The target is a DUF5133 domain-containing protein from an unclassified Streptomyces, possibly just one domain of it.

Target sequence: MITPPPQTLRALLARYAEACVRMLEADTAARRRVVQDTAYTLCVATGTCDIKDALAEADRLLAEGRSDASVRRPGAGRDQAGQTLVA

Starting nanobody, numbered sequentially along the chain: EVQLVESGGGLVRAGGSLRLSCAASLRIFSSSNTAVGWFRQDPGKEREFVAAIKMSVGVTSYPDSVKGRFTISKDNARNAVYLQMNNLKPEDTAVYYCAVFELSGYGVDGNYYWGQGTQVTVSS

All structures and effects on binding described here are computational predictions, not measurements.

## Variant 1

The nanobody's serine 61 was changed to aspartate, valine 108 to isoleucine and tyrosine 112 to leucine. Ser61 had hydrogen-bonded to target Glu18, Val108 had touched target Cys20 and Leu24, and Tyr112 had shared Leu24.

The variant underperformed the starting design in silico. Ile108 kept its contacts, but Leu112 had no steady partner, and Asp61 probably repelled the nearby Glu18.

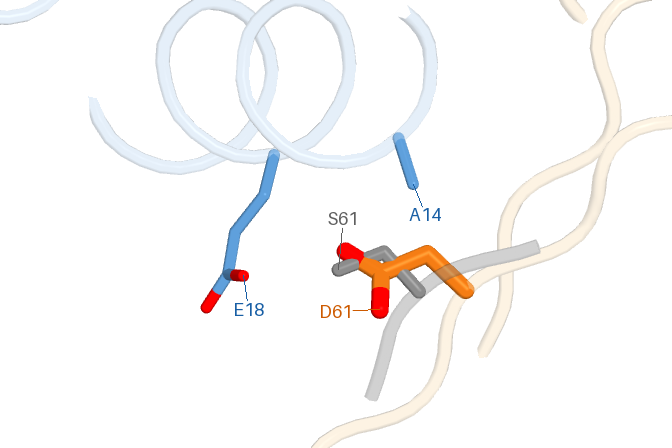
Serine 61 to aspartate near target Ala14 and Glu18, with the old side chain gray, the new one orange and target residues blue. These views use one predicted model apiece and draw its polar contacts as dashes; only those that persist from model to model count as bonds in the text.

## Variant 2

Valine 57, against target Asp59 and Leu62, became isoleucine, while serine 61 and valine 108 both became tyrosine.

This combination also underperformed in silico. Ile57 kept the same partners, Tyr108 moved to target Met23, and Tyr61 lay against target Leu13, Ala14 and Ala17. Losing the Glu18 hydrogen bond may have outweighed that packing.

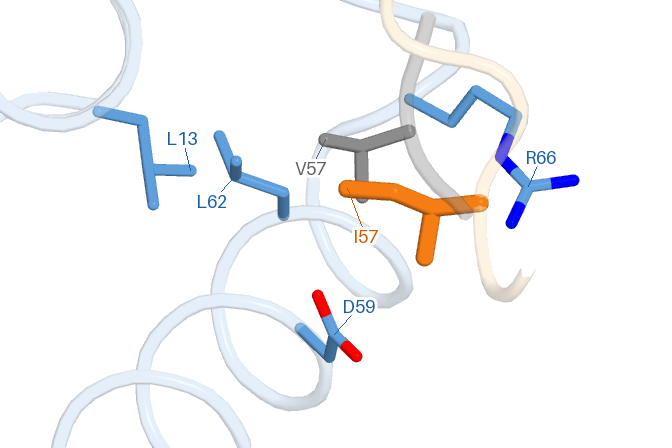
Valine 57 to isoleucine, with target Leu13, Asp59, Leu62 and Arg66.

## Variant 3

Lysine 54 in CDR2, which touched target Leu13 and formed a salt bridge with target Asp59, became isoleucine. Valine 108 in CDR3, against target Cys20 and Leu24, became leucine.

The pair outperformed the start in silico and became the working design. Ile54 nestled against target Leu13, Ala17 and Leu55, and Leu108 reached target Met23. Nonpolar packing apparently repaid the loss of both the salt bridge and binder Ser56's hydrogen bond to Asp59, though neither mutation was tested alone.

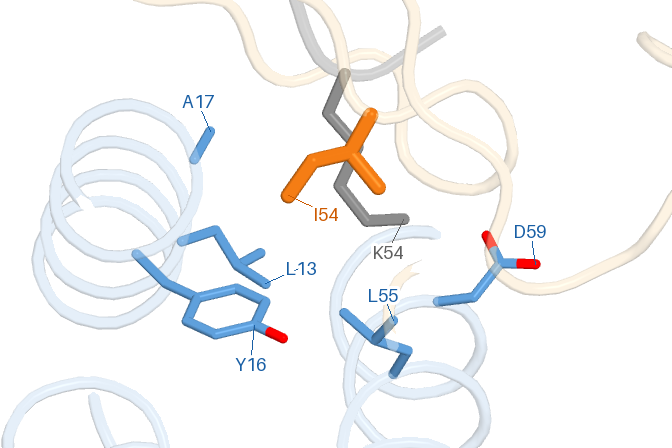
Lysine 54 to isoleucine, with target Leu13, Tyr16, Ala17, Leu55 and Asp59.

## Variant 4

Serine 32, which had no steady contact, became alanine, and leucine 103, against target Tyr16 and Leu55, became methionine.

In silico, the variant roughly matched the working design and was not kept. Ala32 only grazed Leu55, and Met103 retained leucine's partners, suggesting that either nonpolar chain fit.

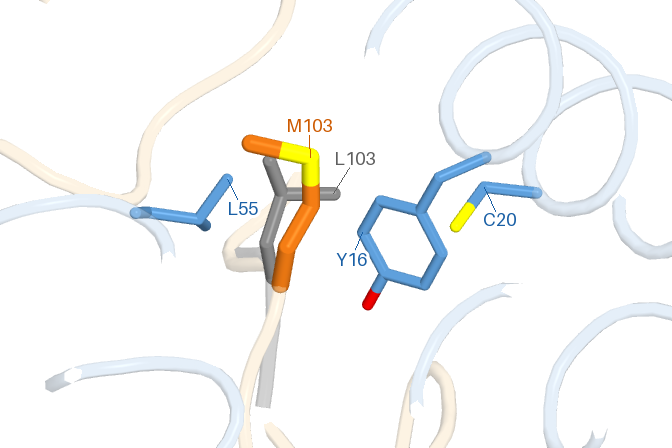
Leucine 103 to methionine, with target Tyr16, Cys20 and Leu55.

## Variant 5

Asparagine 33 and phenylalanine 101 both became tyrosine. The first had touched target Lys52, the second target Cys20, Val21 and Leu24.

The result underperformed in silico. Tyr33 added target Leu55, while Tyr101 exchanged Val21 for Met23. Its hydroxyl may have suited this nonpolar patch poorly.

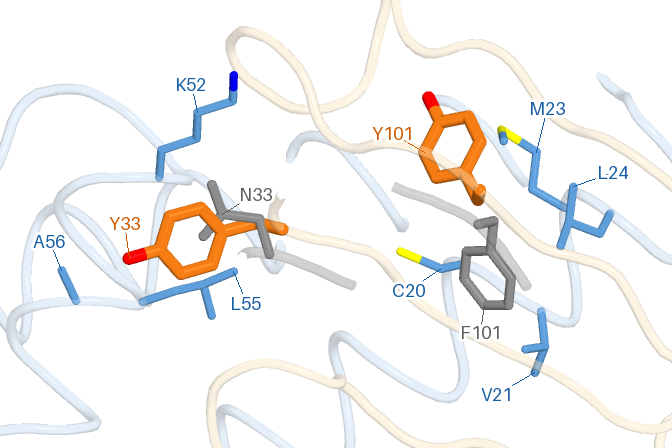
Phenylalanine 101 and asparagine 33 to tyrosine, with target Cys20, Val21, Leu24, Lys52 and Leu55.

## Variant 6

The mutations were valine 59 to glutamine, serine 61 to arginine and serine 104 to tyrosine. Val59 had rested on target Arg10, Leu13 and Ala14, Ser61 had bonded to target Glu18, and Ser104 had brushed target Ile51.

This set underperformed badly in silico, and no reliable binding arrangement emerged. Longer chains may have crowded the target helix, but no contacts were available to confirm this.

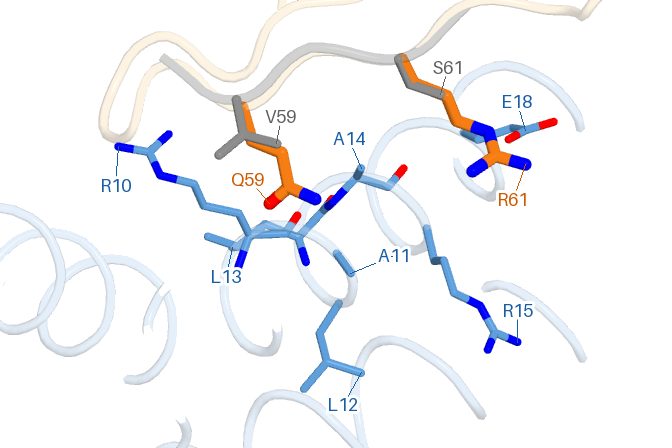
Valine 59 to glutamine and serine 61 to arginine, laid onto the earlier pose near target Arg10, Leu13, Ala14 and Glu18.

## Variant 7

Isoleucine 54, against target Leu13, Ala17 and Leu55, became glycine, and valine 59, also on Leu13, became threonine. Tyrosine 106, against target Gln36 and Ala39, became glutamine.

Here too the variant underperformed by a wide margin in silico, with no dependable placement on the target. Stripping nonpolar surface from around Leu13 was a plausible cause.

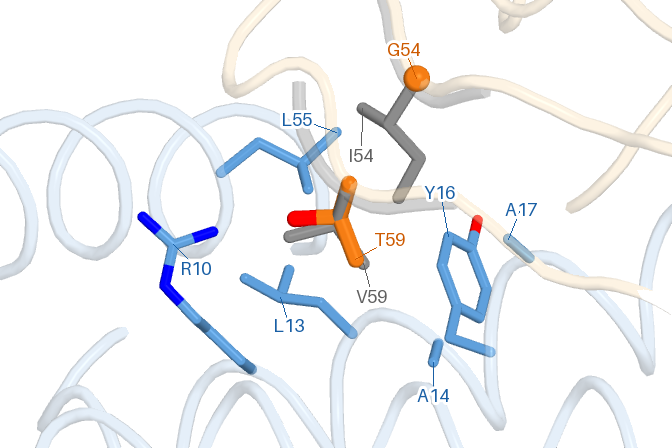
Valine 59 to threonine and isoleucine 54 to glycine, laid onto the earlier pose near target Arg10, Leu13, Ala17 and Leu55.

## Variant 8

Asparagine 33 became glutamine, leucine 103 glutamate and leucine 108 phenylalanine. They had touched, respectively, target Lys52, the Tyr16 and Leu55 pair, and Met23.

In silico, the three together heavily underperformed. Gln33 kept Lys52, but Glu103 shifted to target Ile51 and Phe108 to target Gln36. A charge in a nonpolar site and a bulkier neighbor may have displaced CDR3.

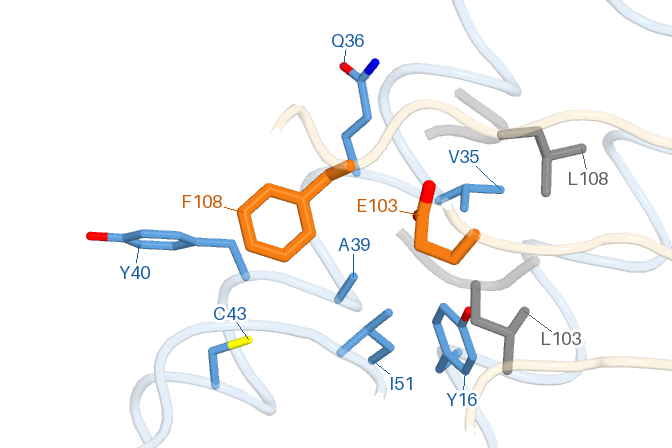
Leucine 108 to phenylalanine and leucine 103 to glutamate near target Tyr16, Gln36 and Ile51, with the old binder laid onto the new pose.

## Variant 9

Alanine 52, against target Val21, became tyrosine, and glycine 107, which skimmed target Val35, became phenylalanine.

The variant underperformed in silico. Tyr52 hydrogen-bonded to target Ala14's backbone, and Phe107 met target Cys20, Met23, Leu24 and Val35. However, binder Phe49, Ile54 and Val57 each lost a partner, so the rings may have disturbed the existing fit.

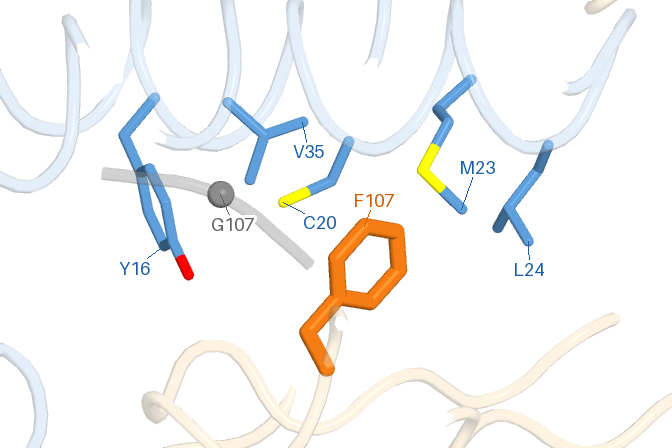
Glycine 107 to phenylalanine near target Cys20, Met23, Leu24 and Val35, with the old binder laid onto the new pose.

## Variant 10

Glycine 105, in faint contact with target Ile51, became proline. Tyrosine 106, against target Gln36 and Ala39, became glutamine.

Performance in silico was about level, and the working design stayed. Pro105 settled on Ile51, while Gln106 scarcely reached Gln36. Either the tyrosine contributed little or the proline compensated.

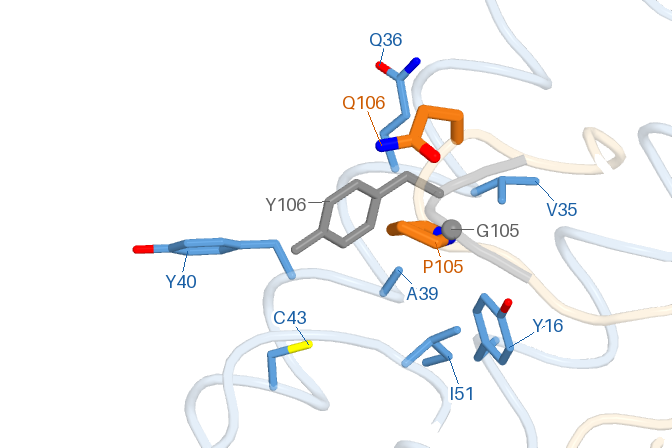
Tyrosine 106 to glutamine and glycine 105 to proline, with target Gln36, Ala39 and Ile51.

## Variant 11

Valine 57 became histidine, serine 61 asparagine and tyrosine 106 leucine. Val57 had touched target Leu13, Ala58 and Asp59, Ser61 target Glu18, and Tyr106 target Gln36 and Ala39.

These mutations underperformed sharply in silico. His57 lost Ala58, Leu106 made only glancing contacts, and Asn61 did not bond to Glu18. Binder Phe49 also lost target Glu18, Arg22 and its backbone hydrogen bond to Glu25, suggesting a loosened framework contact.

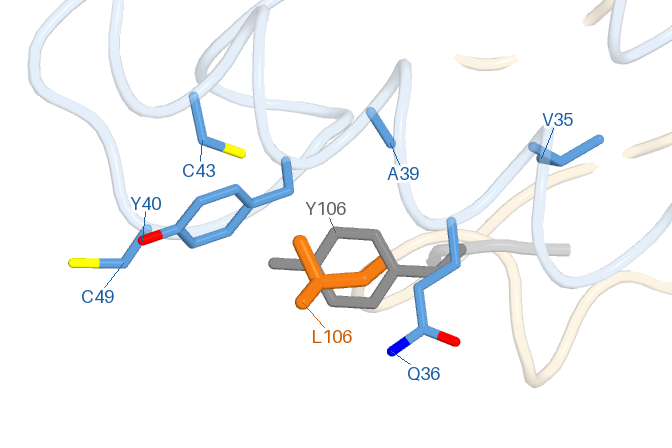
Tyrosine 106 to leucine, with target Val35, Gln36, Ala39 and Tyr40.

## Variant 12

Serine 61, the partner of target Glu18, became asparagine. Phenylalanine 101, on target Cys20, Val21 and Leu24, became tryptophan.

The pair fell far short, underperforming the working design in silico. Trp101 kept all three partners, but Asn61 bonded to target Ala14's backbone instead of Glu18. That switch or the larger ring may explain why binder Phe49 lost Glu18 and binder Ala52 lost Val21.

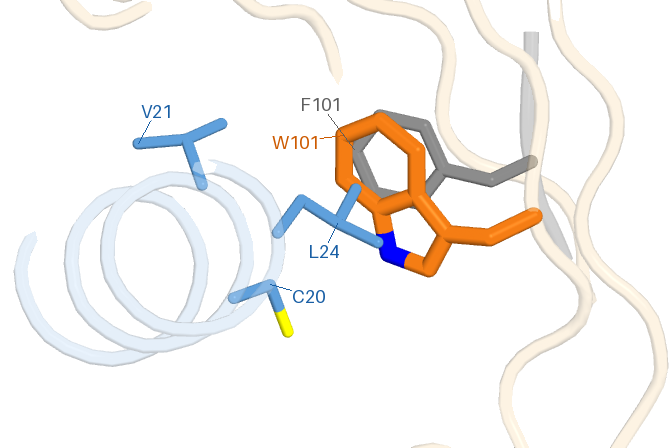
Phenylalanine 101 to tryptophan, with target Cys20, Val21 and Leu24.

## Variant 13

Valine 59, on target Arg10, Leu13 and Ala14, became phenylalanine, and phenylalanine 101, on target Cys20, Val21 and Leu24, became methionine.

In silico, this variant underperformed severely. Phe59 lost Arg10 and Leu13, Met101 lost Val21, and binder Ile54 also left Leu13. Both mutations were nonpolar, so shape probably mattered as well as hydrophobicity.

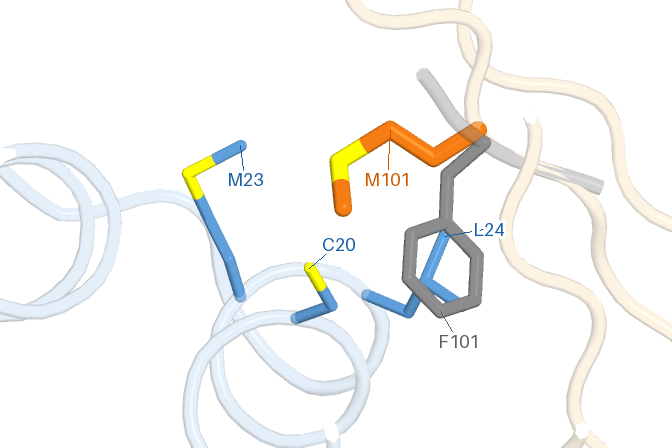
Phenylalanine 101 to methionine near target Cys20, Met23 and Leu24, with the old binder laid onto the new pose.

## Variant 14

Asparagine 33, against target Lys52, became threonine, and glutamate 102, without a steady contact, became aspartate. Leucine 103, against target Tyr16 and Leu55, became methionine.

The variant outperformed the working design in silico and replaced it. Thr33 added Leu55, Met103 added target Ala17 and a backbone hydrogen bond to Tyr16, and Asp102 still had no steady partner. Binder Ser32, Ser104 and Tyr106 gained contacts, while Ile54 and Val57 lost some. Methionine had brought no gain in variant 4, so the benefit may have depended on its companions.

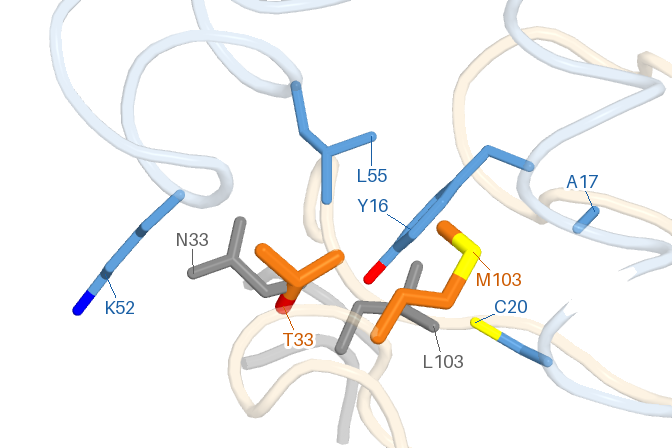
Leucine 103 to methionine and asparagine 33 to threonine, with target Tyr16, Ala17, Lys52 and Leu55.

## Variant 15

Methionine 103, on target Tyr16, Ala17 and Leu55, returned to leucine. Serine 104, on target Lys52, became asparagine, and leucine 108, on target Met23 and Arg32, returned to valine.

Against the new working design, this greatly underperformed in silico. Leu103 kept the backbone hydrogen bond, but Asn104 left Lys52 and Val108 had no steady contact, probably weakening CDR3's hold.

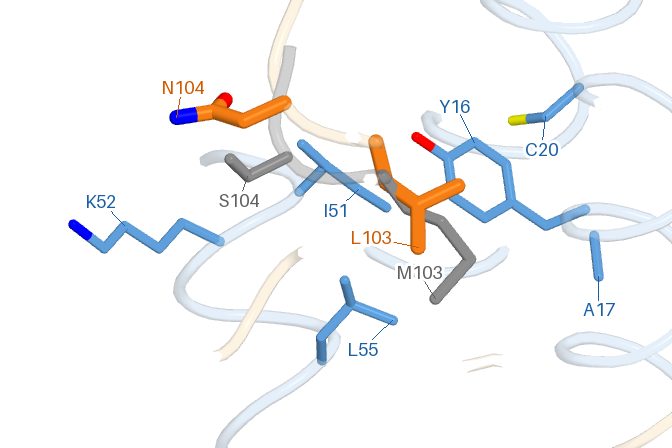
Methionine 103 to leucine and serine 104 to asparagine, with target Tyr16, Ala17, Ile51, Lys52 and Leu55.

## Variant 16

Isoleucine 54, against target Leu13 and Ala17, became serine. Methionine 103, on target Tyr16, Ala17 and Leu55, became leucine, and serine 104, on target Lys52, became tyrosine.

The variant underperformed drastically in silico and could not be placed with confidence. Both lost packing at 54 and added bulk at 104 echoed earlier setbacks, and either could have been responsible.

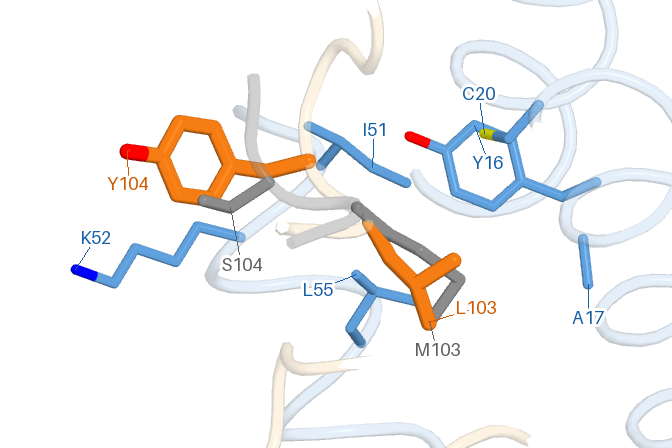
Methionine 103 to leucine and serine 104 to tyrosine, with target Tyr16, Ala17, Lys52 and Leu55.

## The design and its target

Variant 14 was the best overall, carrying Thr33, Ile54, Asp102, Met103 and Leu108. It far outperformed the start in silico, with a moderately confident predicted interface.

Final sequence: EVQLVESGGGLVRAGGSLRLSCAASLRIFSSSTTAVGWFRQDPGKEREFVAAIIMSVGVTSYPDSVKGRFTISKDNARNAVYLQMNNLKPEDTAVYYCAVFDMSGYGLDGNYYWGQGTQVTVSS

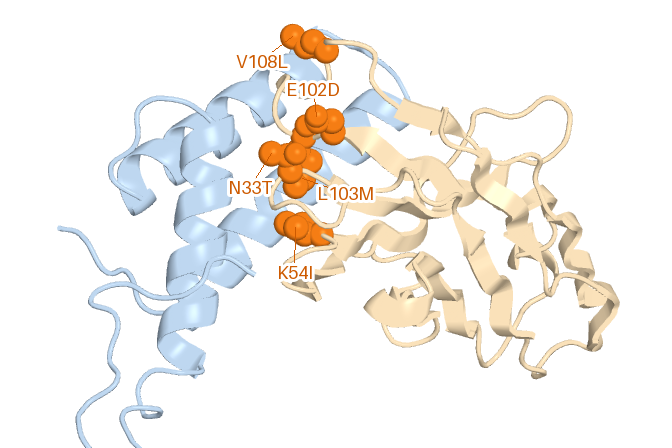
The final complex, with the target pale blue, the binder pale orange and side chains that differ from the start as orange spheres.

The predictions favored closely fitted nonpolar side chains along the target helix from Leu13 to Leu24. Binder Ile54 and Val59 covered Leu13, Phe101 covered Cys20, Val21 and Leu24, Met103 lay on Tyr16, Ala17 and Leu55, and Leu108 reached Met23. Framework Phe39 and Phe49 shared Val21, while Thr33 met target Lys52 and Leu55.

Small serines were favored at binder position 61, bonding to target Glu18, and at 104, beside target Lys52. Every variant replacing either, or replacing Val59 or Phe101, underperformed in silico, although mutations always came in groups and individual blame remained uncertain.

The predictions argued against acidic residues at 61 or 103, a small or polar residue at 54, and aromatic rings at 108. Preserving the existing fit appeared to matter more than adding contacts through bulk.